# Mutating a minibinder against a DinB-like protein

The target was a DinB-like domain-containing protein from unclassified Chloroflexota.

Target sequence: MAAPEIEAFRGRLLRELDRITKTLDGLDEEAVNWKPKSPSANSLLVLATHALGAAEEHVVRQVGGKPITRSRDSEFAATGAATLVGQRAEEVKRRITDTLNGFDPARLGEARESPFGERTVRDWLVHAVAHASEHAGQAELTRDLWRARTSG

Starting minibinder: GLTPEEEERVREFERLVRGAVDSGVSDDEVREAVEEFFGERVTDEEVREFRFAARQVRRHADSSLARELLELAALGELTVAVFIRAGRKMEQM

In silico complex, binder last:
């Protein structure tokens, strides 16, 4: 069991990832690949794929120092069926939990390299939660827009 | 991207959002601006909900979600109801 502060970060991050993957429930391939007209918009499949890849990067690699395999470009090019998203989500959540289980809270202040300036471990965890939460909001918006399109 | 005309509508909606957050702007003033921008009639409750959602958009102005909402509004792809719902969810961020 992780220390209380670590568990708070883990619990919130996993809830945000679940918010994202839940938006795919019950949708067919057309729905998961549909995107709004906005230049900033992404499909539900892209949002889920990217959010999972980013969460693994932020926690497993940056906090835990463990290698990952990731292609950000591939995430934003995701298309097709969402049939493997659930399995991928469970694997990412497992790796996050393994990384944070027993993580010494005294290490939250440790420095990590970042292309955006100096970041501590705590800063990476805050960023991971914020990033997942933002994409959860976008996923829910995209699902709401799809519903409006198909019921009108 | 957006055309220059669409970018101006983004700025127009940003001004509407900023006005909706300003406690010096009345509910009636907000209603008039919202109804004019969206082309929808809105209830007193929807005005209050719009103001709450506008506060969330302002709190998270740097987010890609806030930018997406502004773009959708400028493109005529957003209803007041969808904006309100999105803003309520942004509170969780």
């Amino acid at each position: 069991m992780a220390a209380p502060e670590i568990e708070a970060f883990r619990g919130r991050l996993l809830r945000e990832l679940d918010r994202i993957t839940k938006t795919l429930d019950g949708l067919d391939e057309e729905a998961v690949n549909w995107k709004p007209k906005s230049p900033s918009a992404n499909s539900l499949l892209v949002l889920a794929t990217h959010a999972l890849g980013a969460a693994e990067e932020h926690v497993v690699r940056q906090v835990g120092g463990k290698p990952i395999t990731r292609s950000r470009d591939s995430e934003f090019a995701a298309t097709g069926a969402a049939t493997l998203v659930g399995q991928r989500a469970e694997e990412v959540k497992r790796r996050i939990t393994d990384t944070l289980n027993g993580f010494d809270p005294a290490r939250l202040g440790e420095a990590r390299e970042s292309p955006f300036g100096e970041r501590t471990v705590r800063d990476w965890l805050v960023h991971a939660v914020a990033h997942a939460s933002e994409h959860a909001g976008q996923a829910e918006l995209t699902r709401d827009l799809w519903r409006a399109r198909t019921s009108g | 991207g957006l055309t220059p005309e669409e970018e101006e509508r983004v700025r127009e909606f940003e001004r509407l959002v900023r006005g909706a957050v300003d406690s010096g702007v009345s509910d009636d003033e907000v209603r008039e601006a919202v109804e004019e921008f969206f082309g929808e009639r809105v209830t007193d409750e929807e005005v209050r909900e719009f103001r709450f959602a506008a506060r969330q958009v302002r709190r998270h102005a740097d987010s890609s979600l806030a930018r997406e909402l502004l773009e959708l509004a400028a493109l005529g792809e957003l209803t007041v109801a969808v904006f309100i719902r999105a803003g309520r969810k942004m509170e969780q961020m």

All structures and binding outcomes described here were computed, not measured.

## Helices 4 and 5 and the chain ends

With G1T and K89M in trial 1, the target was predicted to be engaged far worse than by the parent, the best design so far (here the starting sequence). No reliable bound structure emerged. G1 had only grazed the target's P39, but K89, on helix 5, had formed a salt bridge with the target's E140. Methionine keeps much of lysine's reach without its charge, making the lost bridge the likelier cause.

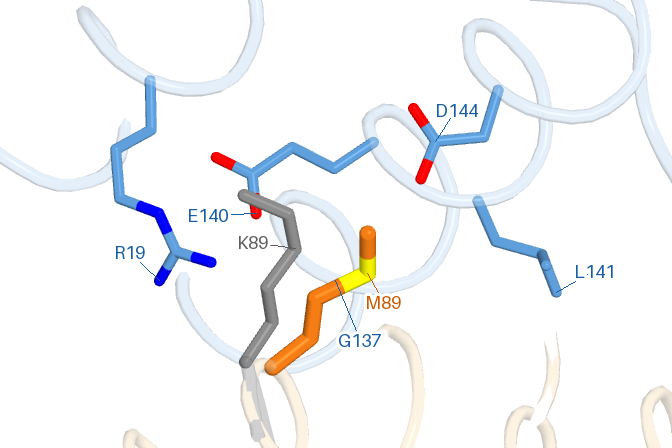
K89M near the target's E140 and D144, with the old side chain gray, the new one orange and target residues blue. Only one of the repeated predictions is pictured each time, with dashes for its possible hydrogen bonds; the text goes by what most predictions agree on, which may be fewer bonds.

With S64D and E77N in trial 2, predicted affinity fell sharply, and the binder could not be placed with confidence. S64, at the start of helix 4, had hydrogen-bonded to the target's E134 and Q138, and aspartate there would put like charges together. Asparagine would also remove the salt bridge from loop residue E77 to the target's K37. Either could have been responsible.

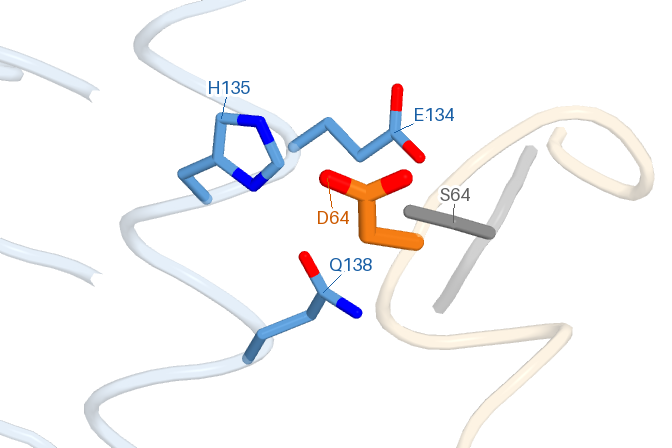
S64D, laid onto the parent's pose, beside the target's E134, H135 and Q138.

In trial 3, L65T with Q92Y was predicted to reduce affinity relative to the parent. L65, on helix 4, had lain against the target's G137 and Q138, whereas threonine hydrogen-bonded to E134 and Q138. On helix 5, Q92 had hydrogen-bonded to the target's R12 and R19, while tyrosine only brushed R12 and S133. The binder's V82 gained contact with the target's L145, but its S63, E68 and M93 each lost an interaction. The new polar contacts apparently did not repay the losses.

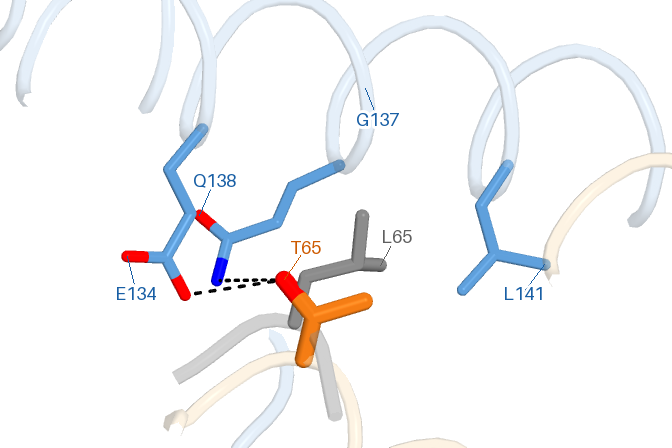
L65T among the target's E134, G137, Q138 and L141.

With L65E, A86I and Q92L in trial 4, modelled engagement was much poorer than the parent's, leaving no trustworthy complex. Glutamate replaced a packing leucine with a charge close to the target's E134, a plausible source of repulsion. Leucine could not reproduce Q92's side-chain hydrogen bonding, and isoleucine added bulk where A86 had just reached the target's L141.

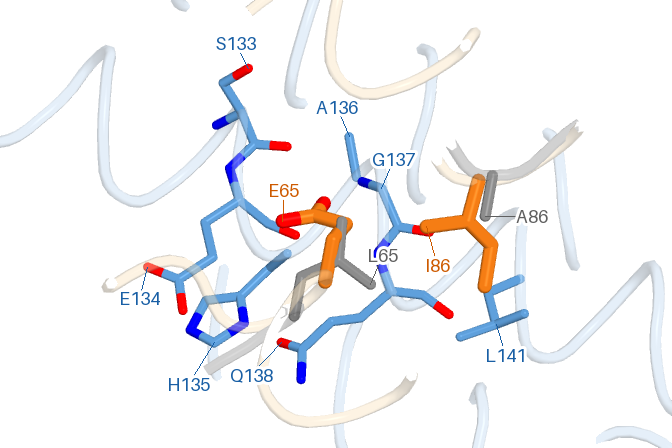
L65E and A86I, laid onto the parent's pose, with target residues S133 to Q138 and L141.

## The middle of helix 4 and the loop beyond

With R15E, E68I and V82Q in trial 5, computed affinity rose, and this variant became the parent. E68 had touched the target's A41 and L141 and hydrogen-bonded to Q138; isoleucine packed against S40, A41 and Q138 instead. A nonpolar side chain may suit this spot because it can be buried without the cost of stripping water from a charge. Binder position 15 made no lasting contact either way and position 82 stayed marginal, while L72 lost touch with the target's L145. E68I was the most evident explanation, though it was never tested alone.

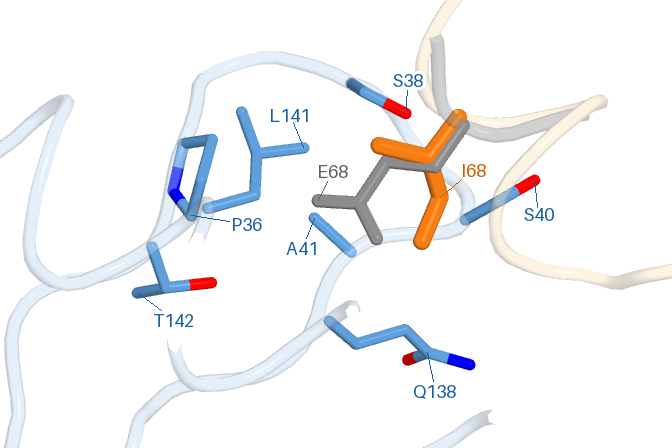
E68I among the target's S40, A41, Q138 and L141.

Trial 6 combined L69A, L72S and E77K, which were predicted to weaken binding greatly compared with the parent. No convincing pose was found. L69 had rested on the target's L141 and L72 on its S38, so the smaller residues probably left gaps under helix 4. E77K also set a positive charge beside the target's K37.

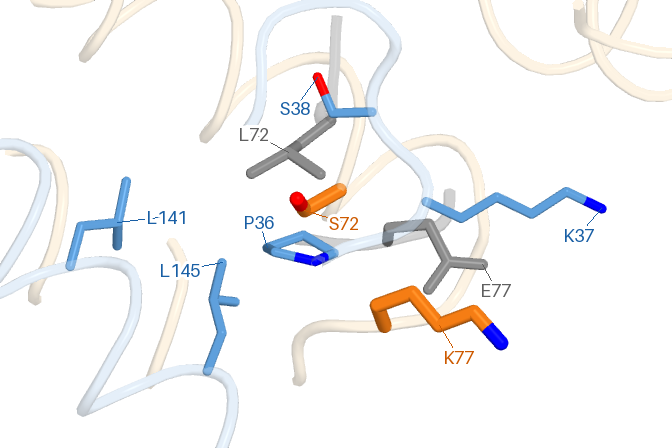
L72S and E77K near the target's K37, S38, L141 and L145.

## The N-terminus and the start of helix 4

With L2M and S64N in trial 7, the target was predicted to be engaged better than by the parent, and both mutations were carried forward. Methionine lay against the target's P39, as leucine had. N64 kept the hydrogen bond from its own backbone to the target's E134, but exchanged serine's side-chain bond to E134 for one to the backbone of the target's S40. The longer, neutral amide may have helped by tying the target's loop and helix to a single binder residue.

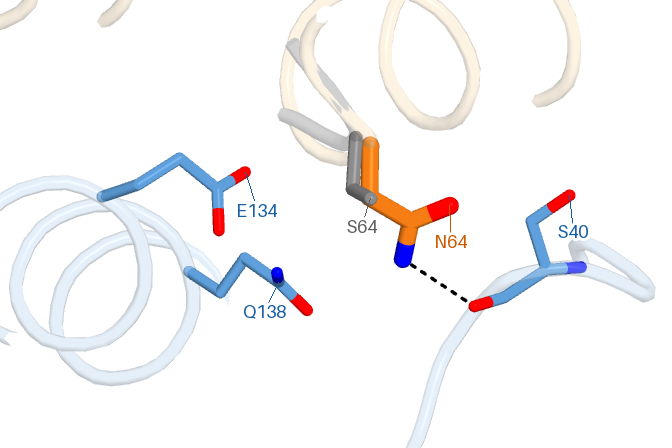
S64N with the target's S40, E134 and Q138.

With Q56F and S63T in trial 8, predicted affinity increased, making this the new parent. Position 56, on helix 3, had no steady contact with the target before or after. T63, in the loop leading into helix 4, packed against the target's E134 as serine had, and the binder's L65 now packed there too. Threonine may have steadied the start of the helix, but the contacts only partly explained the gain.

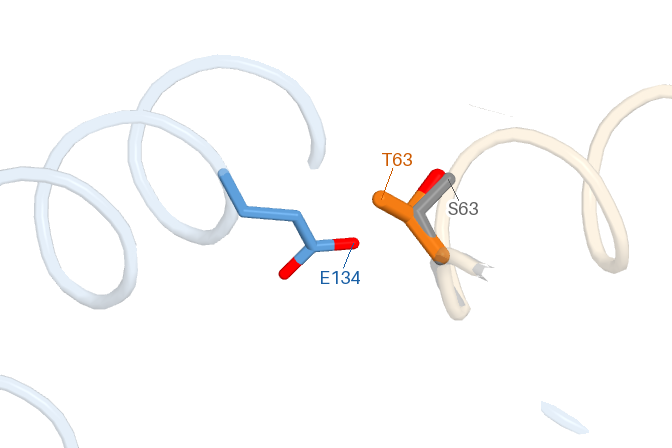
S63T beside the target's E134.

## Where helices 4 and 5 meet the target

In trial 9, I68Q, E77K and A86M were predicted to bring affinity far below the parent's, and the model settled on no dependable pose. Glutamine put a polar group where I68 had packed against the target's S40, A41 and Q138, and methionine enlarged A86 next to the target's L141. As in trial 6, lysine at binder position 77 would turn attraction to the target's K37 into repulsion, though both trials included other suspects.

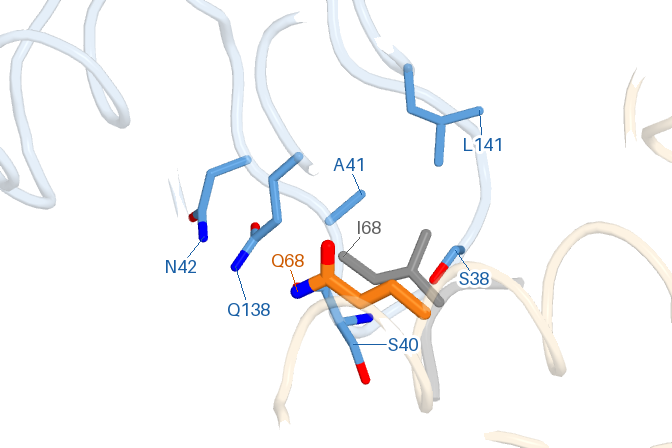
I68Q, laid onto the parent's pose, near the target's S40, A41, Q138 and L141.

With L65I and K89Q in trial 10, the target was engaged far less well than by the parent in the prediction. I65 kept leucine's contacts with the target's E134, G137 and Q138 and even reached L141. K89, however, had formed salt bridges with the target's E140 and D144, and glutamine managed only a hydrogen bond to D144. Together with trial 1, this suggested that the acidic patch favored a positive charge, although branched isoleucine may also have sat less comfortably in the helix.

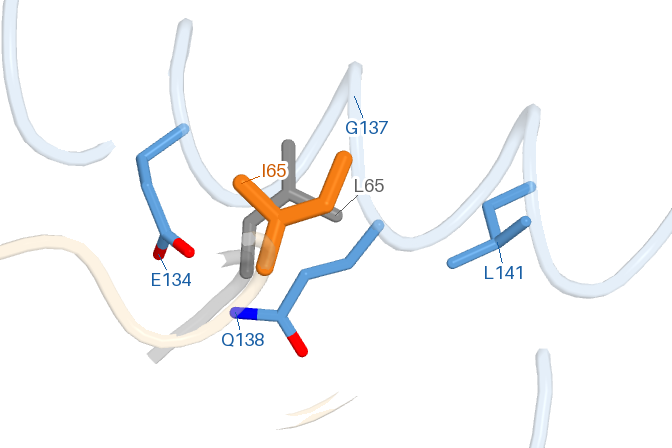
L65I against the target's E134, G137, Q138 and L141.

## Helix 4 along the target's loop and helix

With R67K, E71D and L75V in trial 11, all on helix 4, modelled affinity fell. Position 67 still only skimmed the target's S40. E71 had hydrogen-bonded to the target's S38 and to both the side chain and backbone of S40, while packing against S38 and P39; the shorter aspartate held only S38. Valine scarcely reached the target's K37, on which L75 had rested. Nearby packing shifted, and the binder's N64 lost its bond to S40. The shortened side chains seemed unable to span this target loop.

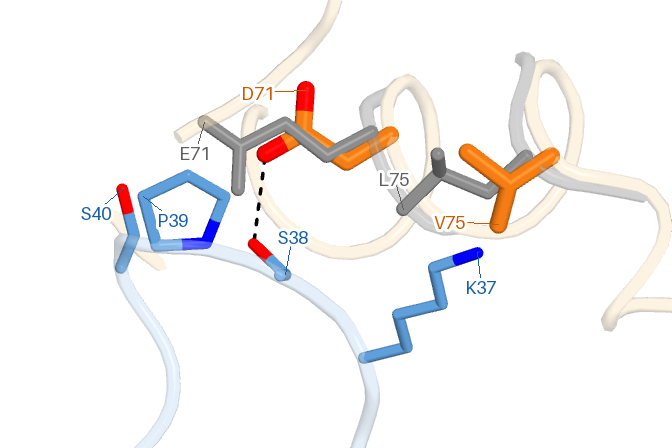
E71D and L75V along the target's K37, S38, P39 and S40.

Trial 12 paired L65M with E71R and was predicted to cut affinity sharply relative to the parent. The binder's position was left uncertain. Arginine donates hydrogen bonds, so it probably could not replace E71 as an acceptor for the target's serines and loop backbone. Methionine was a milder change from L65 against the target's G137 and Q138, but its effect could not be separated.

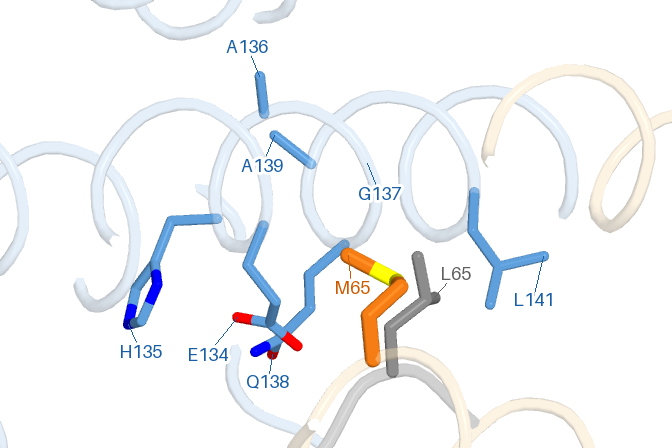
L65M, laid onto the parent's pose, with target residues E134 to A139 and L141.

With L65F and E71A in trial 13, predicted engagement was much worse than the parent's, with no credible bound structure. Alanine removed the carboxylate through which E71 had held the target's S38 and S40. Phenylalanine may also have been too large for the place where L65 lay close against the target's helix at G137.

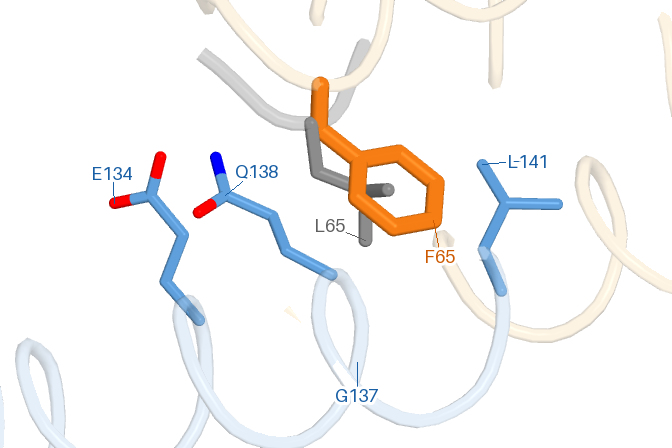
L65F facing the target's E134, G137, Q138 and L141.

With R67N and E71D in trial 14, computed affinity dropped steeply and no reliable pose remained. Aspartate again shortened the binder's reach toward the target's S40. It had been less damaging alongside R67K and L75V in trial 11, so a long, positive residue at 67 may have mattered, although R67's faint contact with S40 did not explain why.

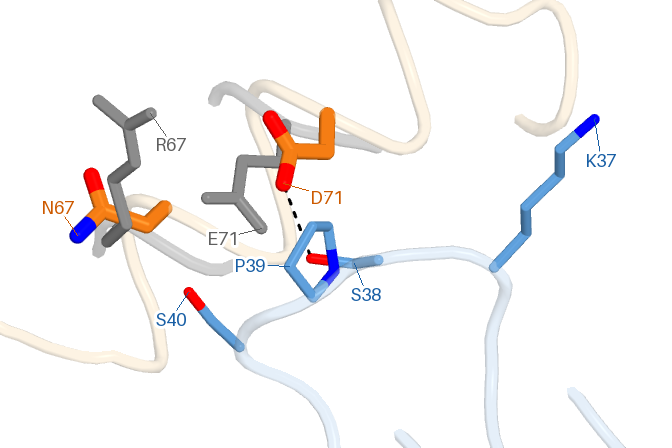
E71D and R67N near target residues K37 to S40.

In trial 15, R67F with E71G was predicted to reduce affinity greatly against the parent, and the complex could not be modelled confidently. Glycine erased the side chain that had bonded to the target's S38 and S40, and it tends to loosen helices. Phenylalanine replaced R67, at the interface rim, with a nonpolar ring that probably had little to pack against.

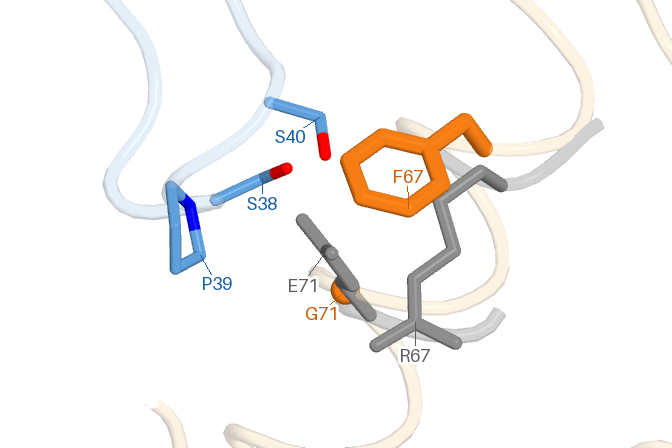
E71G and R67F, laid onto the parent's pose, beside the target's S38, P39 and S40.

With I68R and L72Y in trial 16, the target was predicted to be held far more weakly than by the parent, and no pose was convincing. I68 had fitted against the target's S40, A41 and Q138, and L72 against its S38. Both replacements were larger and more polar, so crowding or a buried charge could have pushed helix 4 away.

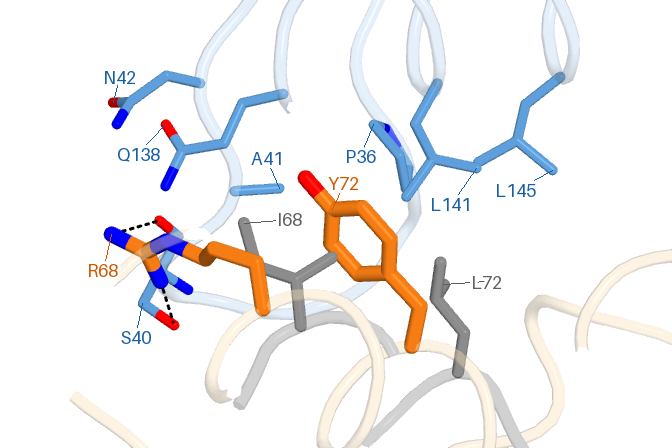
I68R and L72Y near the target's P36, S40, A41, Q138 and L141.

With L65E, R67L and L78R in trial 17, predicted affinity fell a long way, again without a dependable complex. As in trial 4, glutamate brought a negative charge toward the target's E134, where L65 had been packing. R67 and the loop residue L78 had only grazed the target's S40 and L145, respectively, so their contacts offered less explanation.

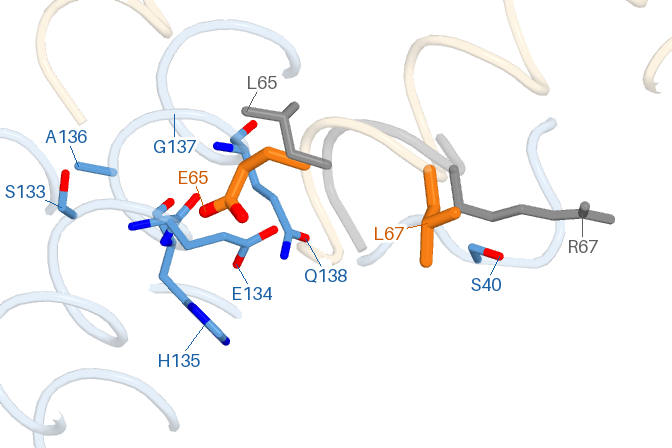
L65E and R67L, laid onto the parent's pose, with the target's S40 and S133 to Q138.

## What the target wants from a binder

The best design came from trial 8 and carried L2M, R15E, Q56F, S63T, S64N, E68I and V82Q. It was predicted to bind far better than the starting design, with a confidently modelled interface.

Final sequence: GMTPEEEERVREFEELVRGAVDSGVSDDEVREAVEEFFGERVTDEEVREFRFAARFVRRHADTNLARILLELAALGELTVAQFIRAGRKMEQM

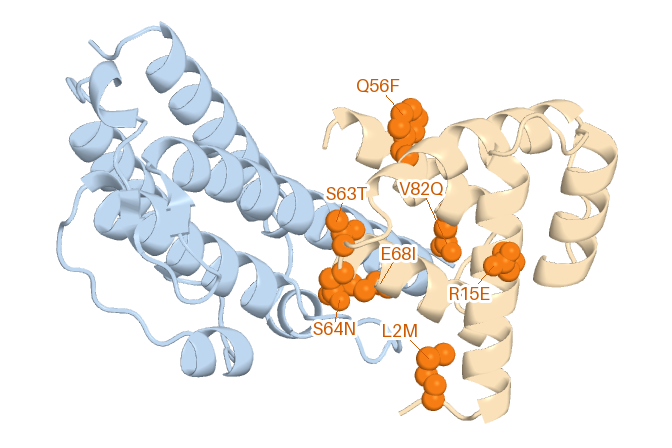
The final complex, with the target pale blue, the binder pale orange and side chains that differ from the start shown as orange spheres.

The predictions favored a binder whose helix 4 joined the target's K37–A41 loop to its helix around E134–L141. That called for medium-sized aliphatic side chains on the binder: L65 against G137 and Q138, I68 against S40, A41 and Q138, L69 on L141, L72 on S38 and L75 on K37. The target's loop also favored well-placed hydrogen bonds, from a full-length glutamate at binder position 71 and a neutral asparagine at 64.

Around this core, the preferred charges were complementary: the binder's E77 met the target's K37, R85 met D144, and K89 met E140 and D144. R85 was never varied, so its role rested on its contacts alone. At the edges, the binder's M2 covered P39, T63 and M93 lay against E134, and Q92 reached R12 and R19.

Since mutations always came in groups, these preferences remained inferences. The predictions argued against acidic residues at binder positions 64 and 65, a positive charge at 77, neutralizing K89, shortening or reversing E71, and markedly shrinking or enlarging the aliphatic residues of helix 4.